# Fitting a nanobody to antibiotic biosynthesis monooxygenase

The surface this nanobody covers on antibiotic biosynthesis monooxygenase, from Pseudomonadota, has three adjoining parts: a helical patch bearing leucine and phenylalanine side chains, a loop carrying an aspartate, and the strand that follows it. Every structure and binding outcome here is a prediction, with no experimental measurement behind it.

Target sequence: MTHLIAIAATARAKANRSEELGAAFMALVAPSRAEPGSIVYELHRSTQDADLWMVYEVWASQEAFDAHLATAHLQAFLGRAPELVEGDIDIQPFVPLTRAP

Starting nanobody: EVQLVESGGGLVQAGGSLGLSCSASGLNVVISRMGWYRQAPGKQREFVARIRISGSTDYADTVKGRFTISRDNAKNTVYLQMNSLKPEDTAVYYCSSRRFNSDPYWGQGTLVTVSS

Residues are numbered sequentially along each chain, not by an antibody scheme. At the outset, binder CDR1 residues Asn28, Val30 and Ile31 gather around target Leu69 in the helical patch, and framework Asn73 meets target Gln75. CDR2 residues Arg52, Ile53 and Ser54 engage the target loop at Asp88 and Ile89, while CDR3 places Phe100 against target Gln92.

Each mutant is compared with its parent, the best design so far. All mutations are in the binder.

## The helical patch and the aspartate loop

The first mutation, p.Asn28Asp, is predicted to impair binding. Asn28 rests against target Leu69, whereas the mutant cannot be placed reliably on the target. Aspartate has nearly the shape of asparagine, so the likely difficulty is a negative charge beside a hydrophobic side chain.

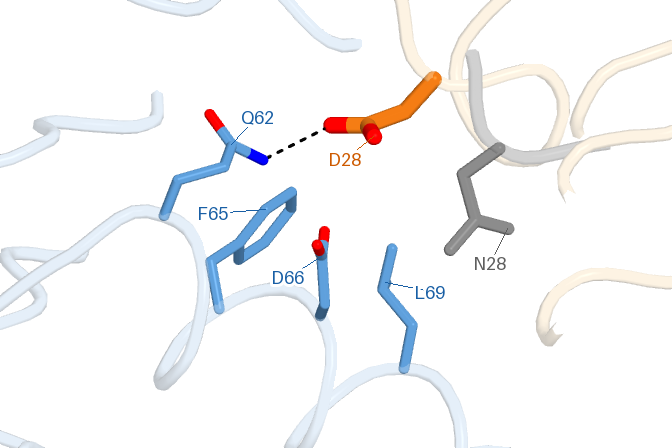
Binder p.Asn28Asp near target Phe65, Asp66 and Leu69, with the old side chain gray, the new one orange and target residues blue. Here and below, any dashes link polar atoms that lie close in one sampled model; the discussion ignores those that don't recur across predictions.

Together, p.Asn28Tyr and p.Ser54Asp are predicted to impair binding severely. In the parent, Asn28 meets target Leu69, and Ser54 hydrogen-bonds to target Asp88 through both backbone and side chain. The mutant has no dependable bound model. Repulsion between the aspartates is plausible, but the bulky tyrosine may also contribute.

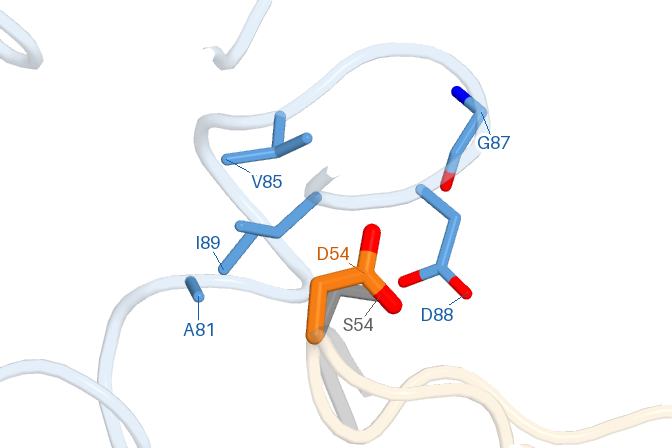
Binder p.Ser54Asp, laid onto the parent's pose, beside target Val85, Asp88 and Ile89.

For p.Ser54Gln with p.Ser56Thr, the prediction is greatly impaired binding. The new contacts are uncertain because the mutant finds no clear position. Ser56 only grazes target Pro82, while Ser54 is closely engaged with target Asp88 and Ile89, which makes glutamine the likelier cause.

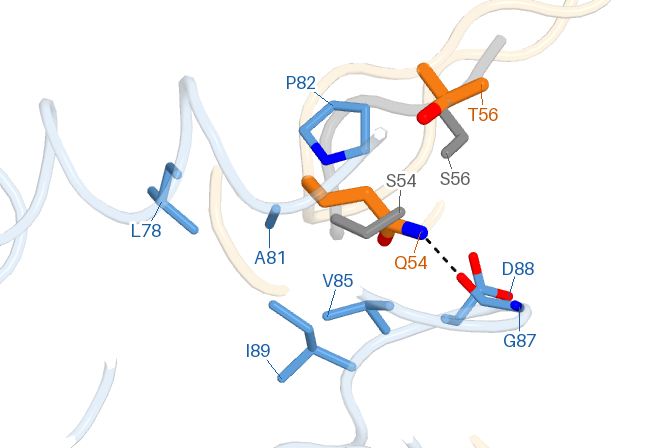
Binder p.Ser54Gln and p.Ser56Thr with target Pro82, Asp88 and Ile89.

On its own, p.Ile53Leu is predicted to impair binding sharply. Ile53 makes a backbone hydrogen bond to target Asp88 and leans on target Ile89; with leucine, no trustworthy complex emerges. The two residues are equal in size and similarly hydrophobic, so the result suggests that isoleucine's branch next to the backbone matters.

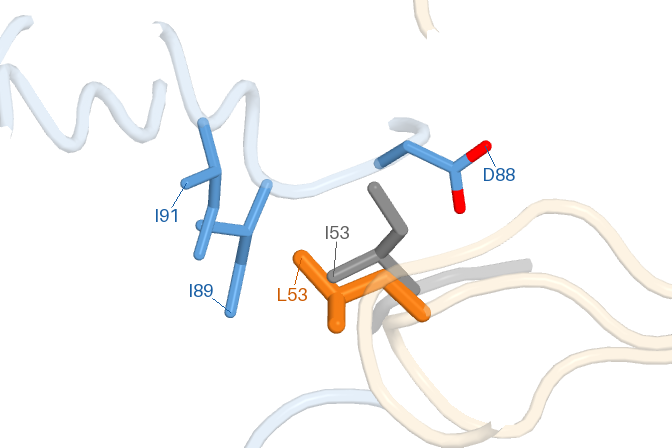
Binder p.Ile53Leu beside target Asp88, Ile89 and Ile91.

## CDR2 and its surroundings

The pair p.Gly55Asn and p.Ser56Gly is predicted to improve binding, and this mutant becomes the parent. Where Gly55 merely brushes target Pro82, Asn55 lies against both Pro82 and Leu78 and hydrogen-bonds to the Leu78 backbone. Position 56 stays peripheral, although glycine may ease the turn. Ser54 also gains contact with target Val85, and Phe100 with target Ile91. The mutations' separate contributions are unknown.

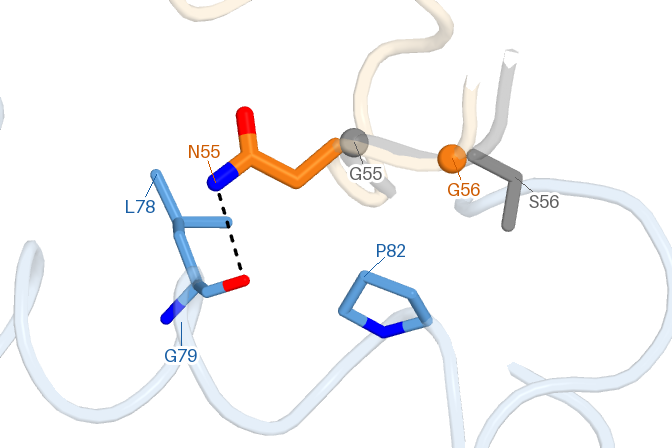
Binder p.Gly55Asn and p.Ser56Gly facing target Leu78, Gly79 and Pro82.

Combining p.Ser54Lys with p.Phe100Ser is predicted to impair binding severely. The parent holds the target loop through Ser54 and target Ile91, Gln92 and Pro93 through Phe100. The mutant's placement is unresolved, perhaps because a long charged side chain disturbs one site while loss of the ring empties the other.

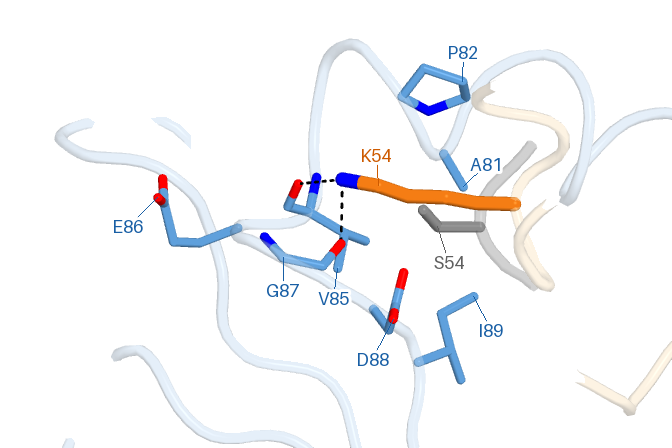
Binder p.Ser54Lys among target Val85, Glu86, Asp88 and Ile89.

The single mutation p.Val29Ile is predicted to improve binding and is carried forward. Neither side chain keeps a steady contact with the target, so contacts do not explain the gain. The extra carbon might help support CDR1 from within.

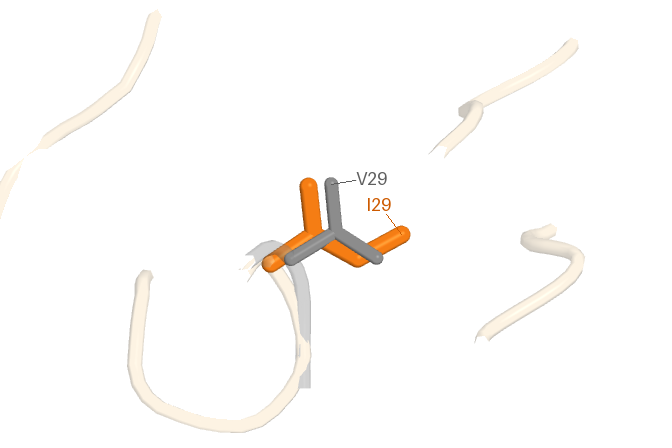
Binder p.Val29Ile, with no target residue close enough to be drawn.

With p.Arg33Tyr and p.Asn55Tyr, predicted binding is greatly impaired. The parent's Arg33 just reaches target Asp88, and Asn55 bonds to the backbone of target Leu78. No reliable arrangement is found for the mutant. Losing the charge, losing the amide or accommodating two rings could each be responsible.

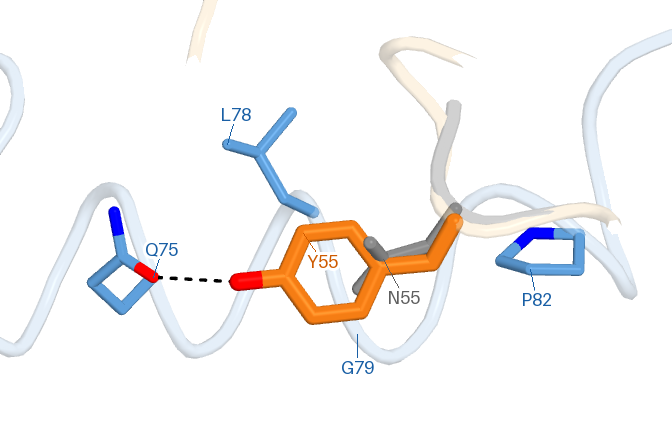
Binder p.Asn55Tyr near target Gln75, Leu78 and Pro82.

The mutant carrying p.Arg33Ala and p.Gly56Ser is predicted to have impaired binding. Ala33 remains marginal to target Asp88, and Ser56 skims target Pro82 and Gly87, but binder Arg52 loses its hydrogen bond to the Gly87 backbone. The cost may come from an altered CDR2 turn or from removing a positive charge near the aspartate.

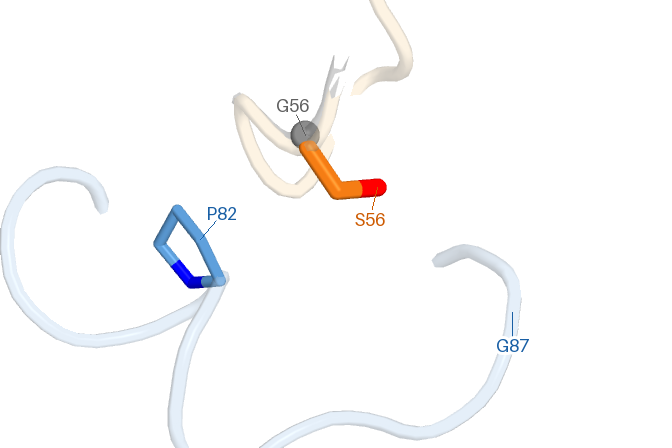
Binder p.Gly56Ser beside target Pro82 and Gly87.

Introducing p.Val30Ile and p.Arg52Thr is predicted to impair binding heavily. Ile30 keeps target Leu69 and adds Leu78, and Asn28 gains a hydrogen bond to target Asp66. Thr52, however, lacks arginine's bond to target Gly87, although it still meets Asp88. Ile53 also parts from target Ile89, and Ser54 from target Val85. Gains on the helical patch apparently cannot offset losses along the loop.

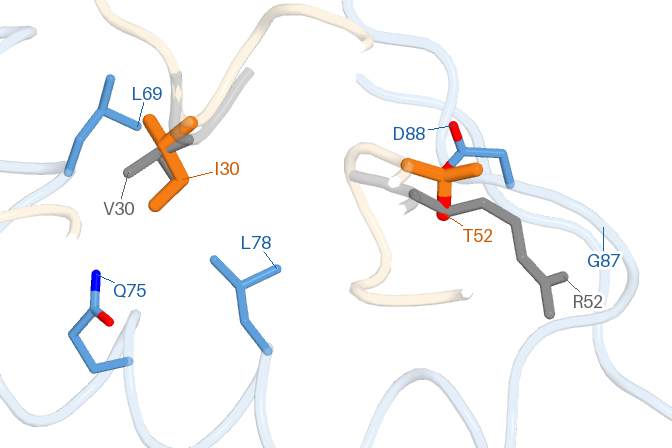
Binder p.Val30Ile and p.Arg52Thr with target Leu69, Leu78, Gly87 and Asp88.

## From the loop to the strand

Mutations p.Ser54Leu and p.Phe100Asn are jointly predicted to impair binding. Leu54 reaches target Ala81 and keeps the backbone bond to Asp88, but cannot make the side-chain bond. Asn100 bonds to the backbone of target Ile91 and gives up Pro93, which binder Arg99 now meets. Arg52 and Asn55 lose their bonds to the target backbone, and Ile53 leaves target Ile89, suggesting a general loosening of CDR2.

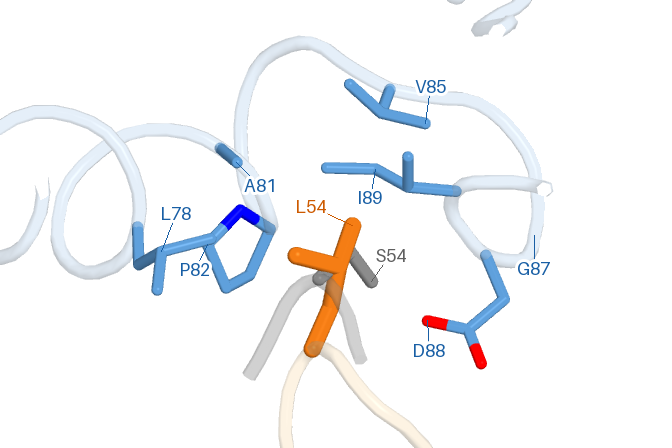
Binder p.Ser54Leu among target Ala81, Val85, Asp88 and Ile89.

Pairing p.Ile53Glu with p.Arg99Asn is predicted to impair binding drastically, leaving no credible bound geometry. Arg99 has only a glancing contact with target Pro93. Glutamate is the more probable cause, since it replaces a hydrophobic partner of target Ile89 with a negative charge near target Asp88.

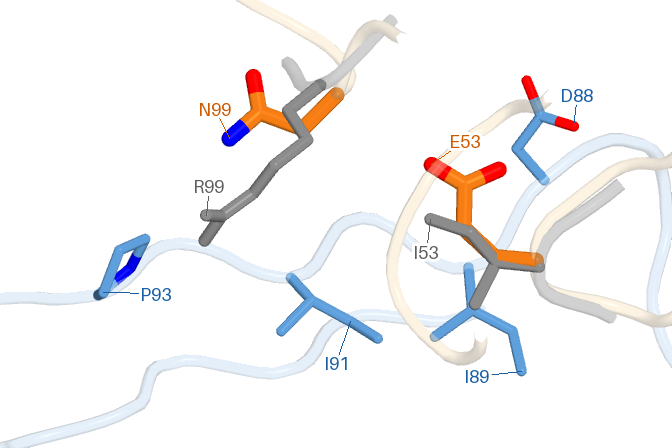
Binder p.Ile53Glu and p.Arg99Asn with target Asp88, Ile89 and Pro93.

When p.Ile53Leu accompanies p.Ser54Thr, binding is predicted to be severely impaired. Thr54 preserves serine's hydrogen bonds to target Asp88, but Leu53 loses its backbone bond to that residue and its contact with target Ile89. The nanobody shifts: Asn28 and Val30 leave target Leu69, and Ile31 trades target Phe65 for Asp66. Because leucine alone is already very costly, this mutant says little about threonine.

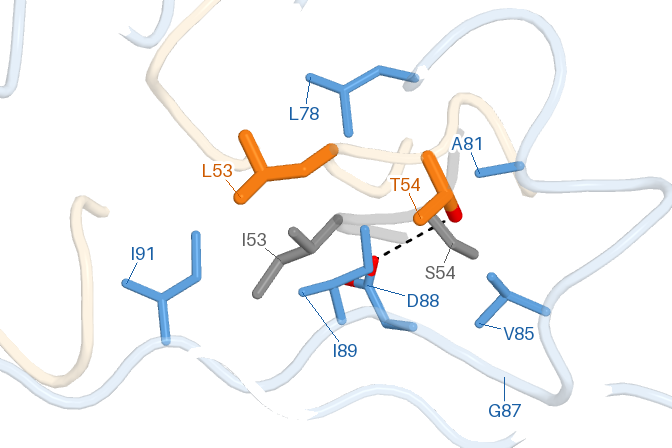
Binder p.Ile53Leu and p.Ser54Thr near target Ala81, Asp88, Ile89 and Ile91.

By itself, p.Arg33His is predicted to impair binding. Arginine's light contact with target Asp88 disappears, and histidine finds no lasting partner. The binder moves, with CDR1 exchanging contacts at target Phe65 and Leu69 for Asp66, Ala70 and Gln75. A long, positive side chain may help orient the nanobody in a way that shorter, mostly neutral histidine cannot.

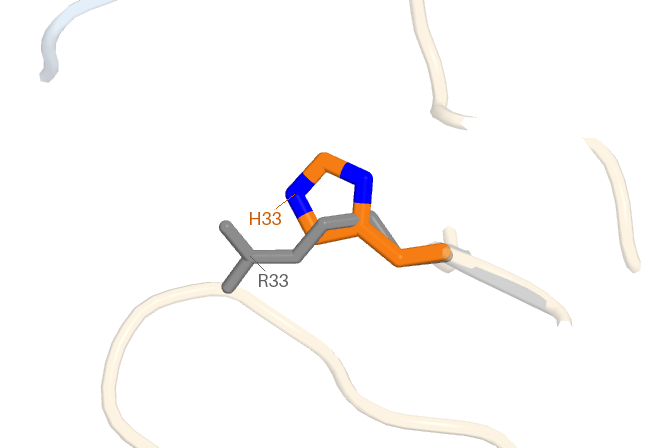
Binder p.Arg33His, with the parent laid onto the new pose and no target residue near enough to draw.

## CDR3 and the wider interface

The combination of p.Asn55Gly and p.Phe100Tyr is predicted to leave binding essentially unchanged, and the parent is retained. Gly55 gives up the bond to target Leu78 and most of the contact with Pro82. Tyr100 keeps target Ile91 and Pro93 but not Gln92. Both mutations may be nearly neutral, or a loss at one position may cancel a gain at the other.

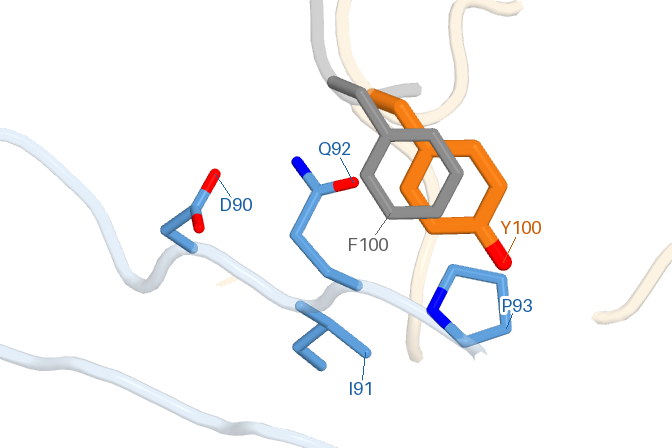
Binder p.Phe100Tyr against target Asp90, Ile91, Gln92 and Pro93.

Together, p.Arg99Pro and p.Phe100Tyr are predicted to improve binding greatly, and both pass into the new parent. Pro99 lacks even arginine's faint contact with target Pro93, while Tyr100 rests on target Ile91 and Pro93. Binder Arg52 also settles against target Gly87. These modest changes hardly explain so large a gain. Proline may stiffen CDR3 and position the ring, but neither mutation is tested alone.

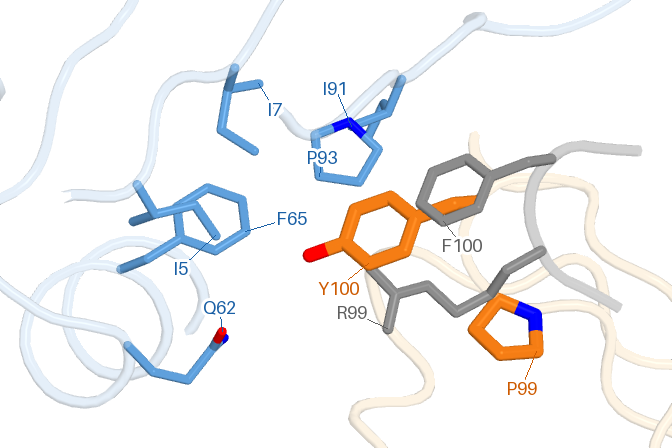
Binder p.Arg99Pro and p.Phe100Tyr near target Phe65, Ile91 and Pro93, with the parent laid onto the new pose.

For p.Asn28Pro with p.Tyr100Ser, a large impairment of binding is predicted. Pro28 still meets target Leu69. Ser100 hydrogen-bonds to target Asp90 and the Ile91 backbone but no longer reaches Pro93. In CDR2, Arg52 and Ser54 lose interactions with target Gly87, and Asn55 no longer lies against target Leu78. New polar bonds seem a poor exchange for the ring, though proline could also distort CDR1.

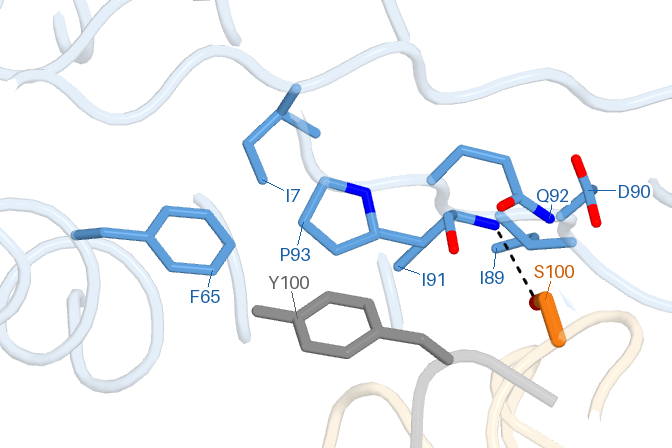
Binder p.Tyr100Ser beside target Asp90, Ile91 and Pro93.

The mutations p.Ser54Val and p.Tyr100Ile are predicted to impair binding severely. Val54 keeps the backbone bond to target Asp88 but, lacking a hydroxyl, loses serine's other bonds to Asp88 and Gly87. Ile100 meets target Asp90 instead of Ile91 and Pro93, and Arg52 lets go of target Gly87. Hydrophobic bulk appears insufficient here, although the two effects cannot be separated.

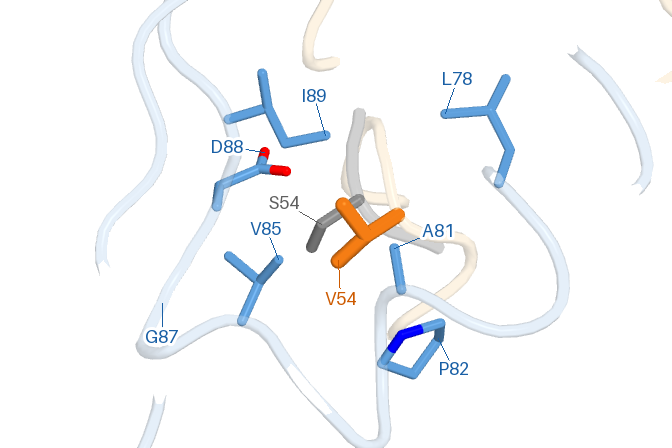
Binder p.Ser54Val among target Ala81, Pro82, Gly87, Asp88 and Ile89.

## The interface as a whole

The best design carries p.Val29Ile, p.Gly55Asn, p.Ser56Gly, p.Arg99Pro and p.Phe100Tyr, which together are predicted to improve binding greatly over the starting nanobody.

Final sequence: EVQLVESGGGLVQAGGSLGLSCSASGLNIVISRMGWYRQAPGKQREFVARIRISNGTDYADTVKGRFTISRDNAKNTVYLQMNSLKPEDTAVYYCSSRPYNSDPYWGQGTLVTVSS

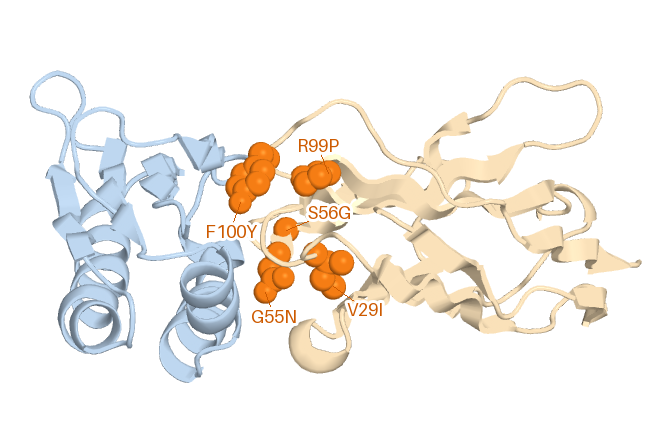
The final complex, with the target pale blue, the binder pale orange and side chains that differ from the start as orange spheres.

At the target loop, the predictions favor a closely fitted CDR2. Arg52 reaches the backbone of target Gly87, β-branched Ile53 bonds through its backbone to target Asp88, and Ser54 offers a small hydroxyl-bearing side chain to the same region. Binder position 33 appears to suit a long, positive residue, and in the final model Arg33 forms a salt bridge with target Asp88.

On the helical patch, the favored design sets neutral Asn28 and hydrophobic Val30 and Ile31 around target Leu69, with Ile29 away from the contact surface. Asn55, next to Gly56, bonds to the backbone of target Leu78, though its individual worth is uncertain. On the strand, the predictions favor an aromatic ring at binder position 100 over target Ile91 and Pro93, best as tyrosine preceded by proline.

They argue against acidic residues near target Leu69 or Asp88, leucine at binder position 53, replacing Arg33 or Arg52, and giving up the Ser54 hydroxyl or the ring at position 100, although several of these cautions rest on paired mutations. Across these models, extra contacts elsewhere do not make up for a loosened hold on the aspartate loop.